The target is dTDP-4-dehydrorhamnose 3,5-epimerase from Bacillota.

Target sequence: MLKITPTDLPEVMVLEYEKYIESRGFSYSNFSQRELKEAGIQTDFIEENVYCPKTAGTLYGIHFQNNPMAQAKLLYCTKGRGLDYAVDLRKASKTYKQWICVELSAENRKQLYLPKGFGHTFLSLEDDTNVVMKIDCYFNPEYRRGIAWNDPDINIKYPIDKPILAQHDIDAPFLKDSDCNL

Starting minibinder sequence: SKFMKDFYEVAHEAITAAGGKADPDDNKEIQEIVQKVGRGNHPYNKALFKFAQVMAYVDPDEVPKDSPEYKEYEKARKDLKDALKEAVEELAKS

Modelled complex:
Amino acid sequence: MLKITPTDLPEVMVLEYEKYIESRGFSYSNFSQRELKEAGIQTDFIEENVYCPKTAGTLYGIHFQNNPMAQAKLLYCTKGRGLDYAVDLRKASKTYKQWICVELSAENRKQLYLPKGFGHTFLSLEDDTNVVMKIDCYFNPEYRRGIAWNDPDINIKYPIDKPILAQHDIDAPFLKDSDCNL
Amino acid sequence: SKFMKDFYEVAHEAITAAGGKADPDDNKEIQEIVQKVGRGNHPYNKALFKFAQVMAYVDPDEVPKDSPEYKEYEKARKDLKDALKEAVEELAKS
Repeated sequence: MLKITPTDLPEVMVLEYEKYIESRGFSYSNFSQRELKEAGIQTDFIEENVYCPKTAGTLYGIHFQNNPMAQAKLLYCTKGRGLDYAVDLRKASKTYKQWICVELSAENRKQLYLPKGFGHTFLSLEDDTNVVMKIDCYFNPEYRRGIAWNDPDINIKYPIDKPILAQHDIDAPFLKDSDCNL
Repeated sequence: SKFMKDFYEVAHEAITAAGGKADPDDNKEIQEIVQKVGRGNHPYNKALFKFAQVMAYVDPDEVPKDSPEYKEYEKARKDLKDALKEAVEELAKS
């Protein structure tokens, strides 16, 4: 049974499936396309990637793909925990440049749904965290974009000062210098 | 946020329509309803998602009330209110 909870960003939703407890342990769905479609989420997720940051404080983002290869995303943790951020990059949106943050963990079993047009950042809070990401549009390096994690206009507030970053996230432009077309 | 403010206003109206009484500034009751009605409630889930989609591009304070955009907002808002009203009525039975 899928539960949907609103966030401060319209269309960015927290998802949670009911946990079933029995004598051997427990079970729950992590993905049900029928339940998503019944809720009005028509996204067809076609690829799933697993990211395994070794060290707490590892940051991925801010990531998106430009049109026409924009991605909707669904994220959850299977081990450890982290902070999952959505940034509204849709220039015509009333919430353009605004962001929200949700803690995802194996323990809380929360998932974050990002429709097309949102930038995504993940910050690990534990060593050896596993985060799963489903996407509705194939990864394409020609359309892949980044915005600096510390962009002054978006101004995400992080609980740490010195995240661990891959070089492409270090080199990402500020939003004002980006060719974002969402 | 403006979206969450609008959401809580719709929920307060739903409580009132179900015959309940709530302080319009007391979001705790609304949060309890959201926790309970989200579990397997397809009409609420659908209405919530549709309302969020409309609110992403329609500002009801800035569009003409006779516009197609305002009419879409009114329908999405009403559908969410009706779904929340049903949820409040079910909560009152338990």

Every structure and binding outcome described here is a computational prediction, not a measurement.

## Mutant 1

Introducing N45->H and L48->F into the binder is predicted to lower binding sharply. In the parent sequence (the best design so far, replaced only when a mutant improves on it), both sit in helix 3. N45 hydrogen-bonds to the backbone of target L2 and touches target I4 and A39, while L48 rests on target P6. The mutant has no reliable pose, perhaps because the rings fit poorly here.

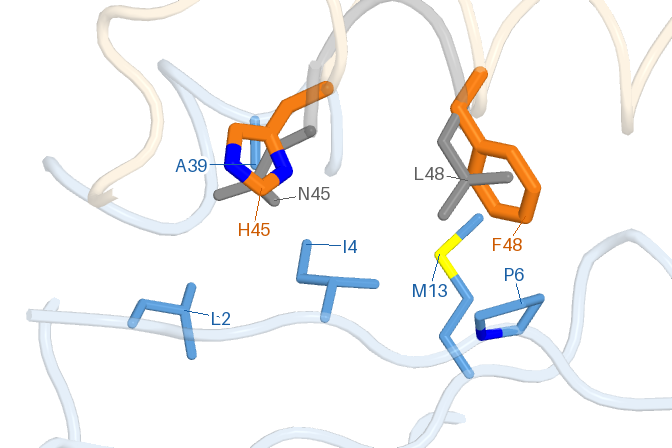
N45->H and L48->F near target L2, I4, P6 and A39, with old side chains gray, new ones orange and target residues blue. In every panel, a dashed line is a polar contact in that particular model; the text follows the consensus of the predictions, so the two can differ.

## Mutant 2

With V34->T and F49->D in place, predicted binding falls steeply. V34 in helix 2 has no lasting target contact, but F49 in helix 3 lies against target M13, G40, I41 and Y113. No dependable complex emerges, and the cost of burying a charge in this largely nonpolar patch is a likely reason.

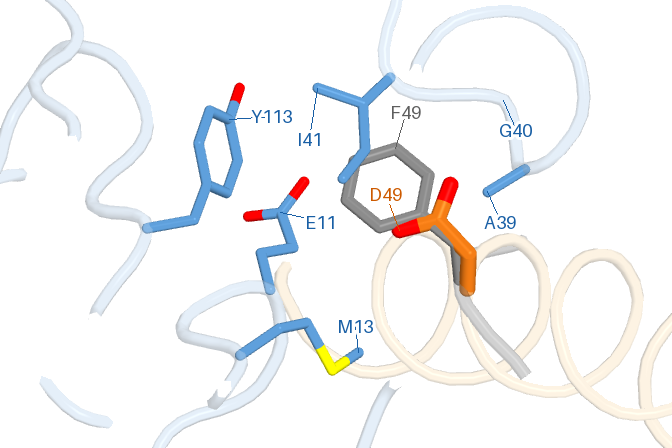
F49->D, overlaid on the parent's pose, near target M13, G40, I41 and Y113.

## Mutant 3

The mutant with S1->K and L48->Y is expected to bind more loosely than the parent sequence. It removes both the N-terminal serine that hydrogen-bonds to target D8 and the leucine that covers target P6. Where the larger side chains settle is uncertain, and either could be responsible.

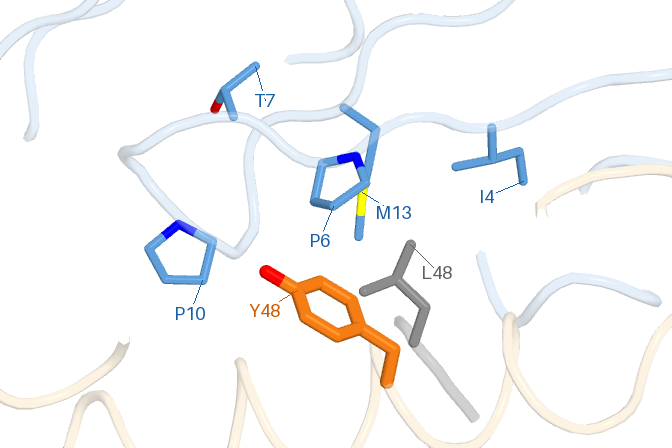
L48->Y near target I4, P6, P10 and M13.

## Mutant 4

Under the A56->R and D82->E changes, the modelled interaction is strongly disfavoured. A56 in helix 3 sits against target E11, whereas D82 in helix 4 makes no steady contact. Arginine could in principle pair with that glutamate, but the binder finds no clear placement, suggesting too little room.

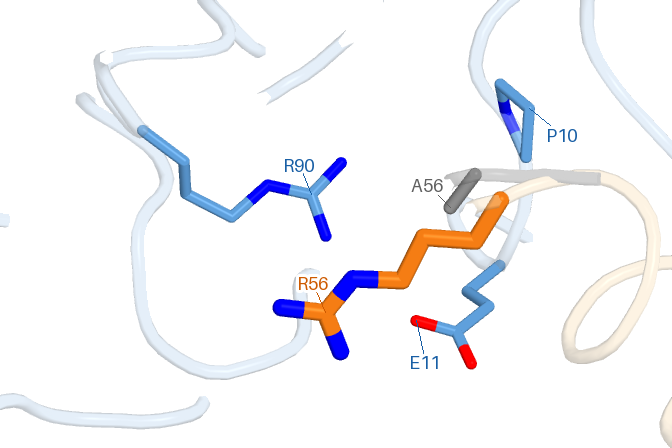
A56->R near target P10, E11 and R90.

## Mutant 5

Introducing Q35->E and A52->I is predicted to weaken binding greatly. Q35 in helix 2 only grazes target K3, while A52 in helix 3 fits against target P10. Branched isoleucine may hold the helix off the surface, though there is no trustworthy pose to confirm this.

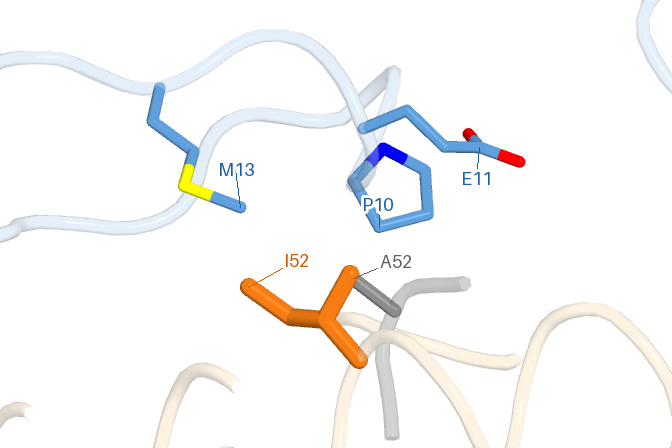
A52->I near target P10, E11 and M13.

## Mutant 6

With M4->R and G38->I in place, computed binding stays about level. M4 in helix 1 touches target P6, T7 and D8. Arginine gives up the proline contact but forms a salt bridge with the aspartate, and I38 in helix 2 newly reaches target K3.

Elsewhere, binder Y44 gains a hydrogen bond to the backbone of target I4, while binder H42 loses target E38 and binder F49 loses target M13. Gains and losses appear to cancel, and neither change is kept.

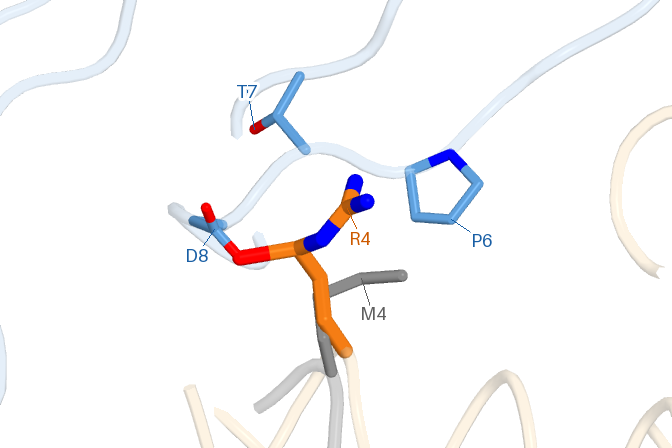
M4->R near target P6, T7 and D8.

## Mutant 7

Pairing K46->L with L48->M gives a predicted grip looser than that of the parent sequence. K46 in helix 3 brushes target E38 and A39, and L48 meets target P6. The new contacts are unresolved, but removing a positive charge near a glutamate could matter, as could methionine's greater flexibility.

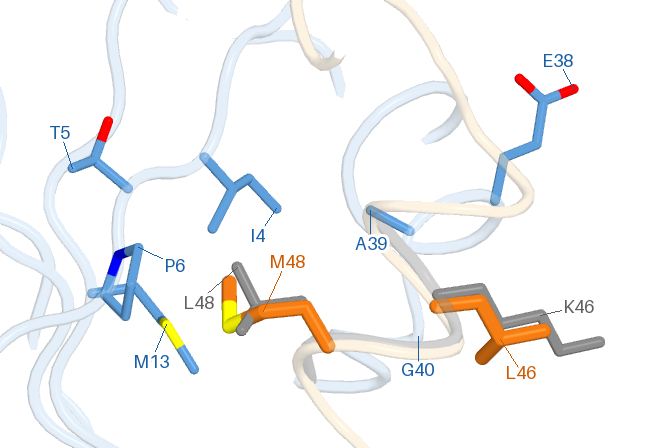
L48->M and K46->L near target P6, E38 and A39.

## Mutant 8

Under the L48->F and D59->H changes, binding is predicted to be heavily disfavoured. They alter the leucine on target P6 and a loop aspartate beside target K94, leaving no convincing pose. Every aromatic at binder position 48 so far accompanies a loss, which hints at crowding, although none is tested alone.

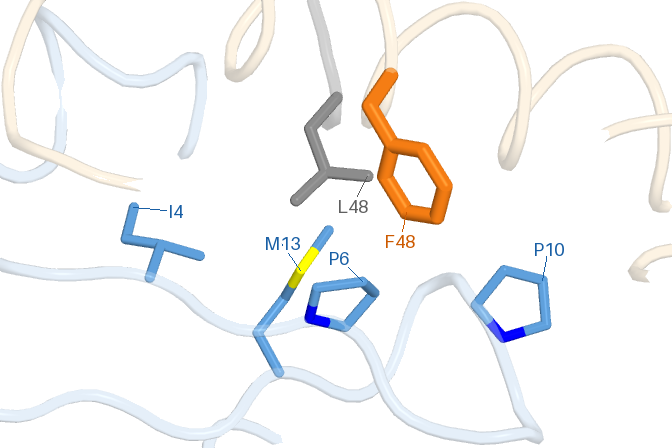
L48->F near target I4, P6, P10 and M13.

## Mutant 9

Introducing K46->R and F49->H is expected to cut binding severely. Arginine preserves the charge near target E38, whereas histidine brings polar atoms to the patch around target M13, I41 and Y113. That makes F49->H the likelier cause, though the mutant cannot be placed with confidence.

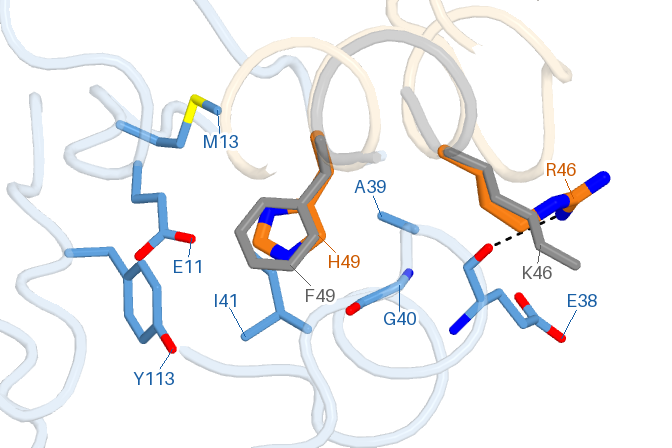
F49->H and K46->R near target M13, E38, I41 and Y113.

## Mutant 10

With F3->L and Y44->F in place, modelled binding drops a long way. F3 in helix 1 spans target P6 and P10, and Y44 in helix 3 skims target I4. Leucine may be too small to cover both prolines, but without a settled pose, the missing tyrosine hydroxyl cannot be ruled out.

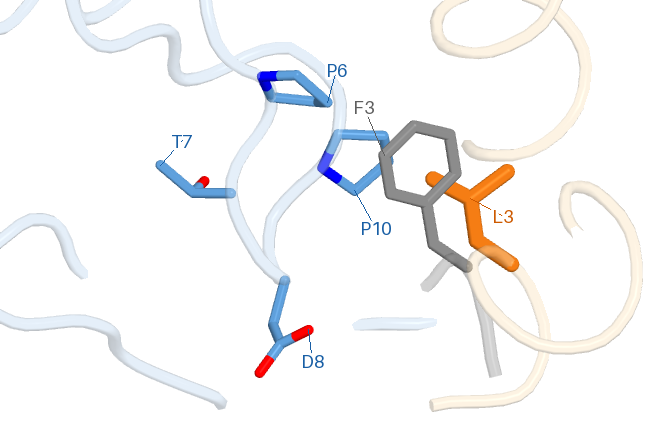
F3->L near target P6, T7, D8 and P10.

## Mutant 11

The combination of N45->E and L48->F is predicted to bind far more loosely than the parent sequence. Glutamate puts a charge where asparagine meets nonpolar target I4 and A39, and a ring again replaces the leucine on target P6. Either could explain the lack of a well-defined complex.

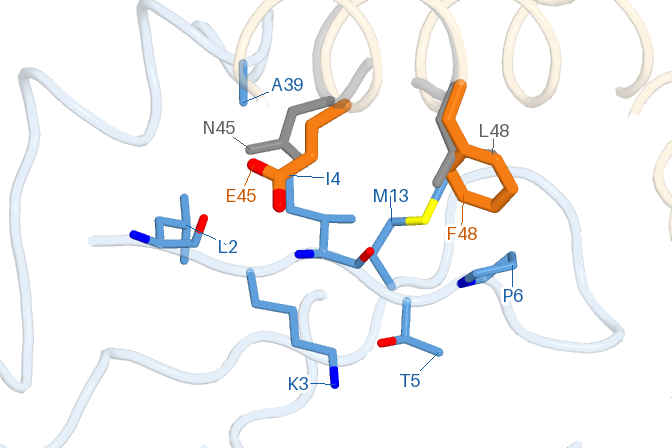
N45->E and L48->F, overlaid on the parent's pose, near target L2, I4, P6 and A39.

## Mutant 12

Under the M4->F and N45->M changes, the computed interaction is disfavoured. A rigid ring replaces the flexible chain along target P6, T7 and D8, and a longer side chain replaces the asparagine beside target L2, I4 and A39. Poor shape matching is plausible, but the new contacts are too uncertain to explain the loss.

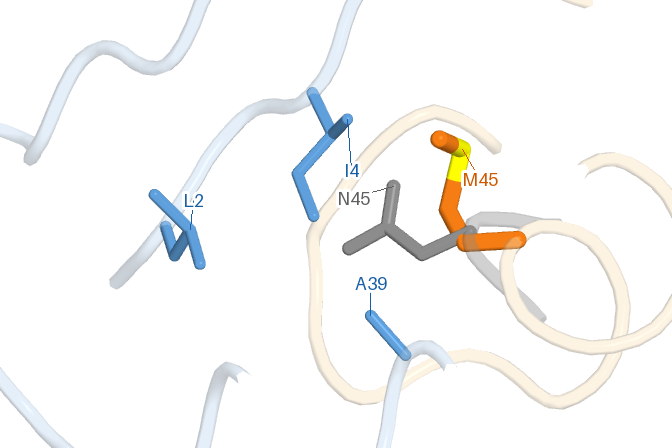
N45->M near target L2, I4 and A39.

## Mutant 13

Introducing F7->P and Y44->Q is predicted to reduce binding drastically. The binder loses one ring that leans on target P6 and another that lightly touches target I4, and its placement becomes unreliable. Proline, lacking a backbone NH, may also distort helix 1.

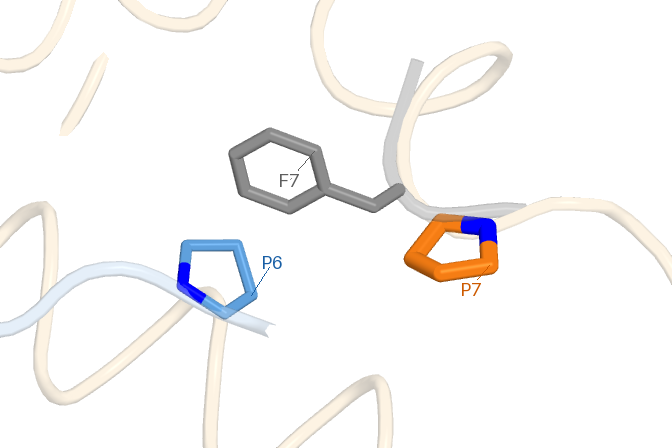
F7->P, overlaid on the parent's pose, near target P6.

## Mutant 14

With Q35->M and R39->A in place, predicted binding rises sharply. In the parent sequence, loop residue R39 holds its positive charge close to target K3, which Q35 hardly reaches. Now both M35 and the new alanine nestle against that lysine. Relief of charge repulsion probably helps, although the changes are not tested separately.

Binder G40 and A56 gain backbone hydrogen bonds with target L2 and K94 respectively, and binder K46 settles against target E38. Binder N45 loses its bond to target L2. Both changes enter the parent sequence.

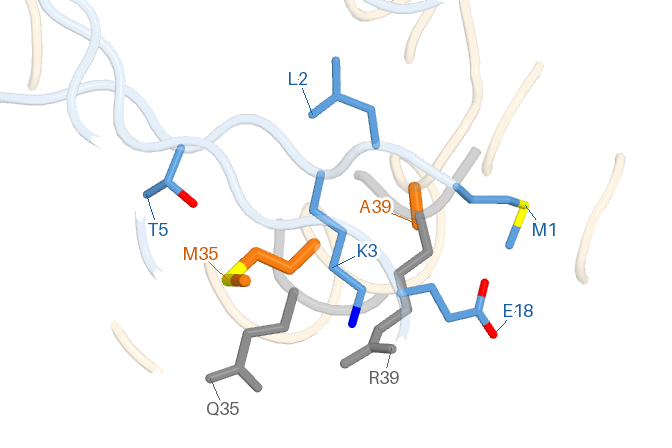
R39->A and Q35->M near target L2, K3 and T5.

## Mutant 15

The mutant with M35->Q and N45->L is expected to bind more tightly than the parent sequence. The restored glutamine trades methionine's contact with target K3 for hydrogen bonds to target T5 and the backbone of target I4. L45 still touches target I4 and A39, and may suit these nonpolar neighbours better than an asparagine that no longer hydrogen-bonds to the target.

Binder H42 gains a hydrogen bond to target E35, while binder F49, A56 and Y57 lose links to target M13, K94 and A92 respectively. Both changes are carried forward, so the predicted advantage over the start does not require M35.

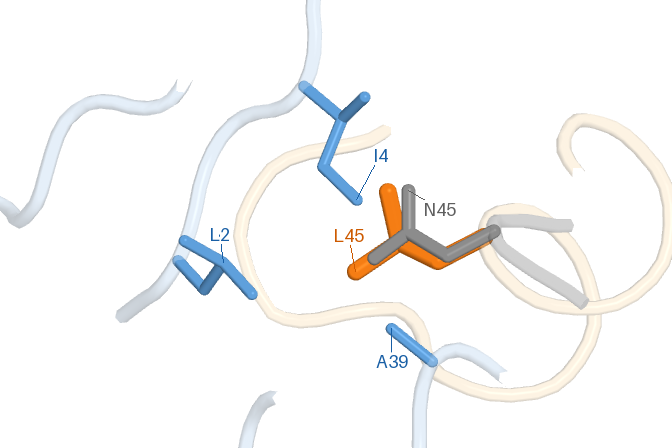
N45->L near target L2, I4 and A39.

## Mutant 16

Under the V37->A and F49->L changes, the modelled interaction is favoured. Position 37 in helix 2 has no steady target contact before or after. F49 touches target G40, I41 and Y113, whereas L49 meets target M13 and I41.

The smaller, still hydrophobic side chain may let helix 3 seat better. Binder K46 gains a backbone hydrogen bond with target A39, and binder A56 and Y57 recover their links to target K94 and A92. This mutant becomes the parent sequence.

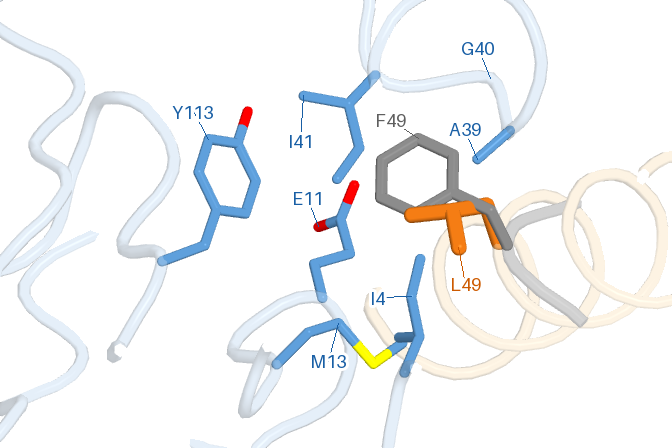
F49->L near target M13, G40, I41 and Y113.

## Mutant 17

Introducing F3->Y and A52->K is predicted to lower binding greatly. Tyrosine adds a hydroxyl to the ring covering target P6 and P10, and lysine replaces a methyl group tucked against target P10 and E11. No credible pose results. As with isoleucine earlier, position 52 may lack room, even for a charge complementary to target E11.

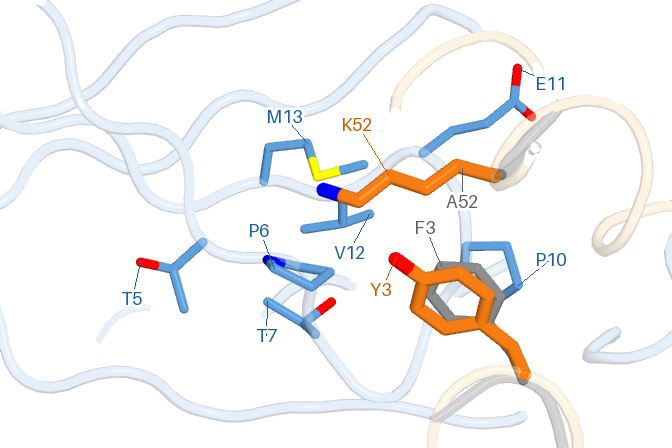
A52->K and F3->Y, overlaid on the parent's pose, near target P6, P10 and E11.

## Mutant 18

With G38->I and L48->I in place, computed binding falls steeply. G38 only brushes target L2, and L48 lies on target P6; the mutant's contacts are undetermined. Branching nearer the backbone may spoil the fit at position 48. G38->I is tolerated in mutant 6, but could crowd the interface now that the neighbouring loop bonds to target L2.

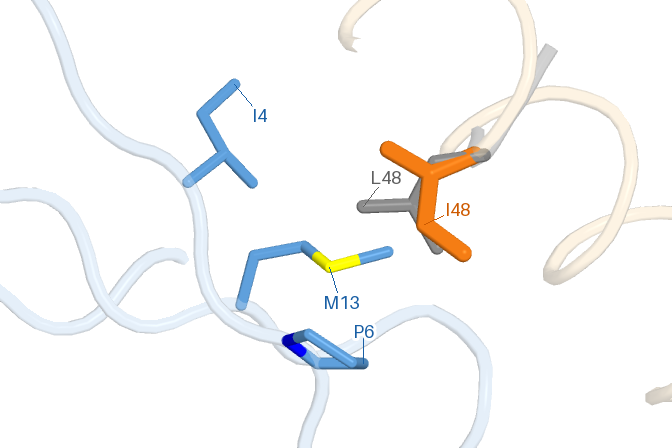
L48->I near target I4, P6 and M13.

## What the predictions favour

The best design is mutant 16, predicted to bind far better than the start, with a confidently modelled interface. It carries V37->A, R39->A, N45->L and F49->L.

Final sequence: SKFMKDFYEVAHEAITAAGGKADPDDNKEIQEIVQKAGAGNHPYLKALLKFAQVMAYVDPDEVPKDSPEYKEYEKARKDLKDALKEAVEELAKS

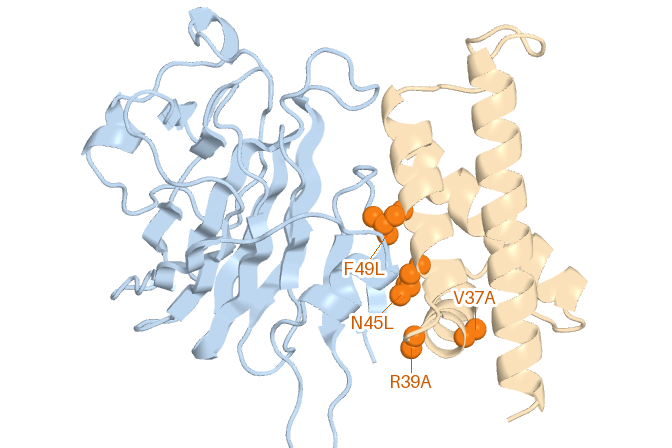
The whole final complex, with the target pale blue, the binder pale orange and side chains that differ from the start as orange spheres.

Because the changes come in pairs, preferences at single positions are inferences. The predictions favour a compact, nonpolar face on binder helix 3: L45 against target I4 and A39, L48 against target P6, and L49 against target M13 and I41. Small alanines suit binder positions 52 and 56. From helix 1, F3, M4 and F7 add hydrophobic cover over target P6, with F3 also reaching target P10.

Around this core, the favoured binder has a small, neutral residue at position 39 beside target K3, and polar partners along the rim. Binder S1 bonds to target D8, Q35 to target I4 and T5, H42 to target E35 and E38, and Y57 to target R90, while binder E62 forms a salt bridge with target K94.

In the binder, the predictions argue against positive charge at position 39, polar or charged residues at 49, bulk at 52 and 56, and proline in helix 1. They also discourage histidine, glutamate or methionine at 45, and every replacement tried for F3 or L48.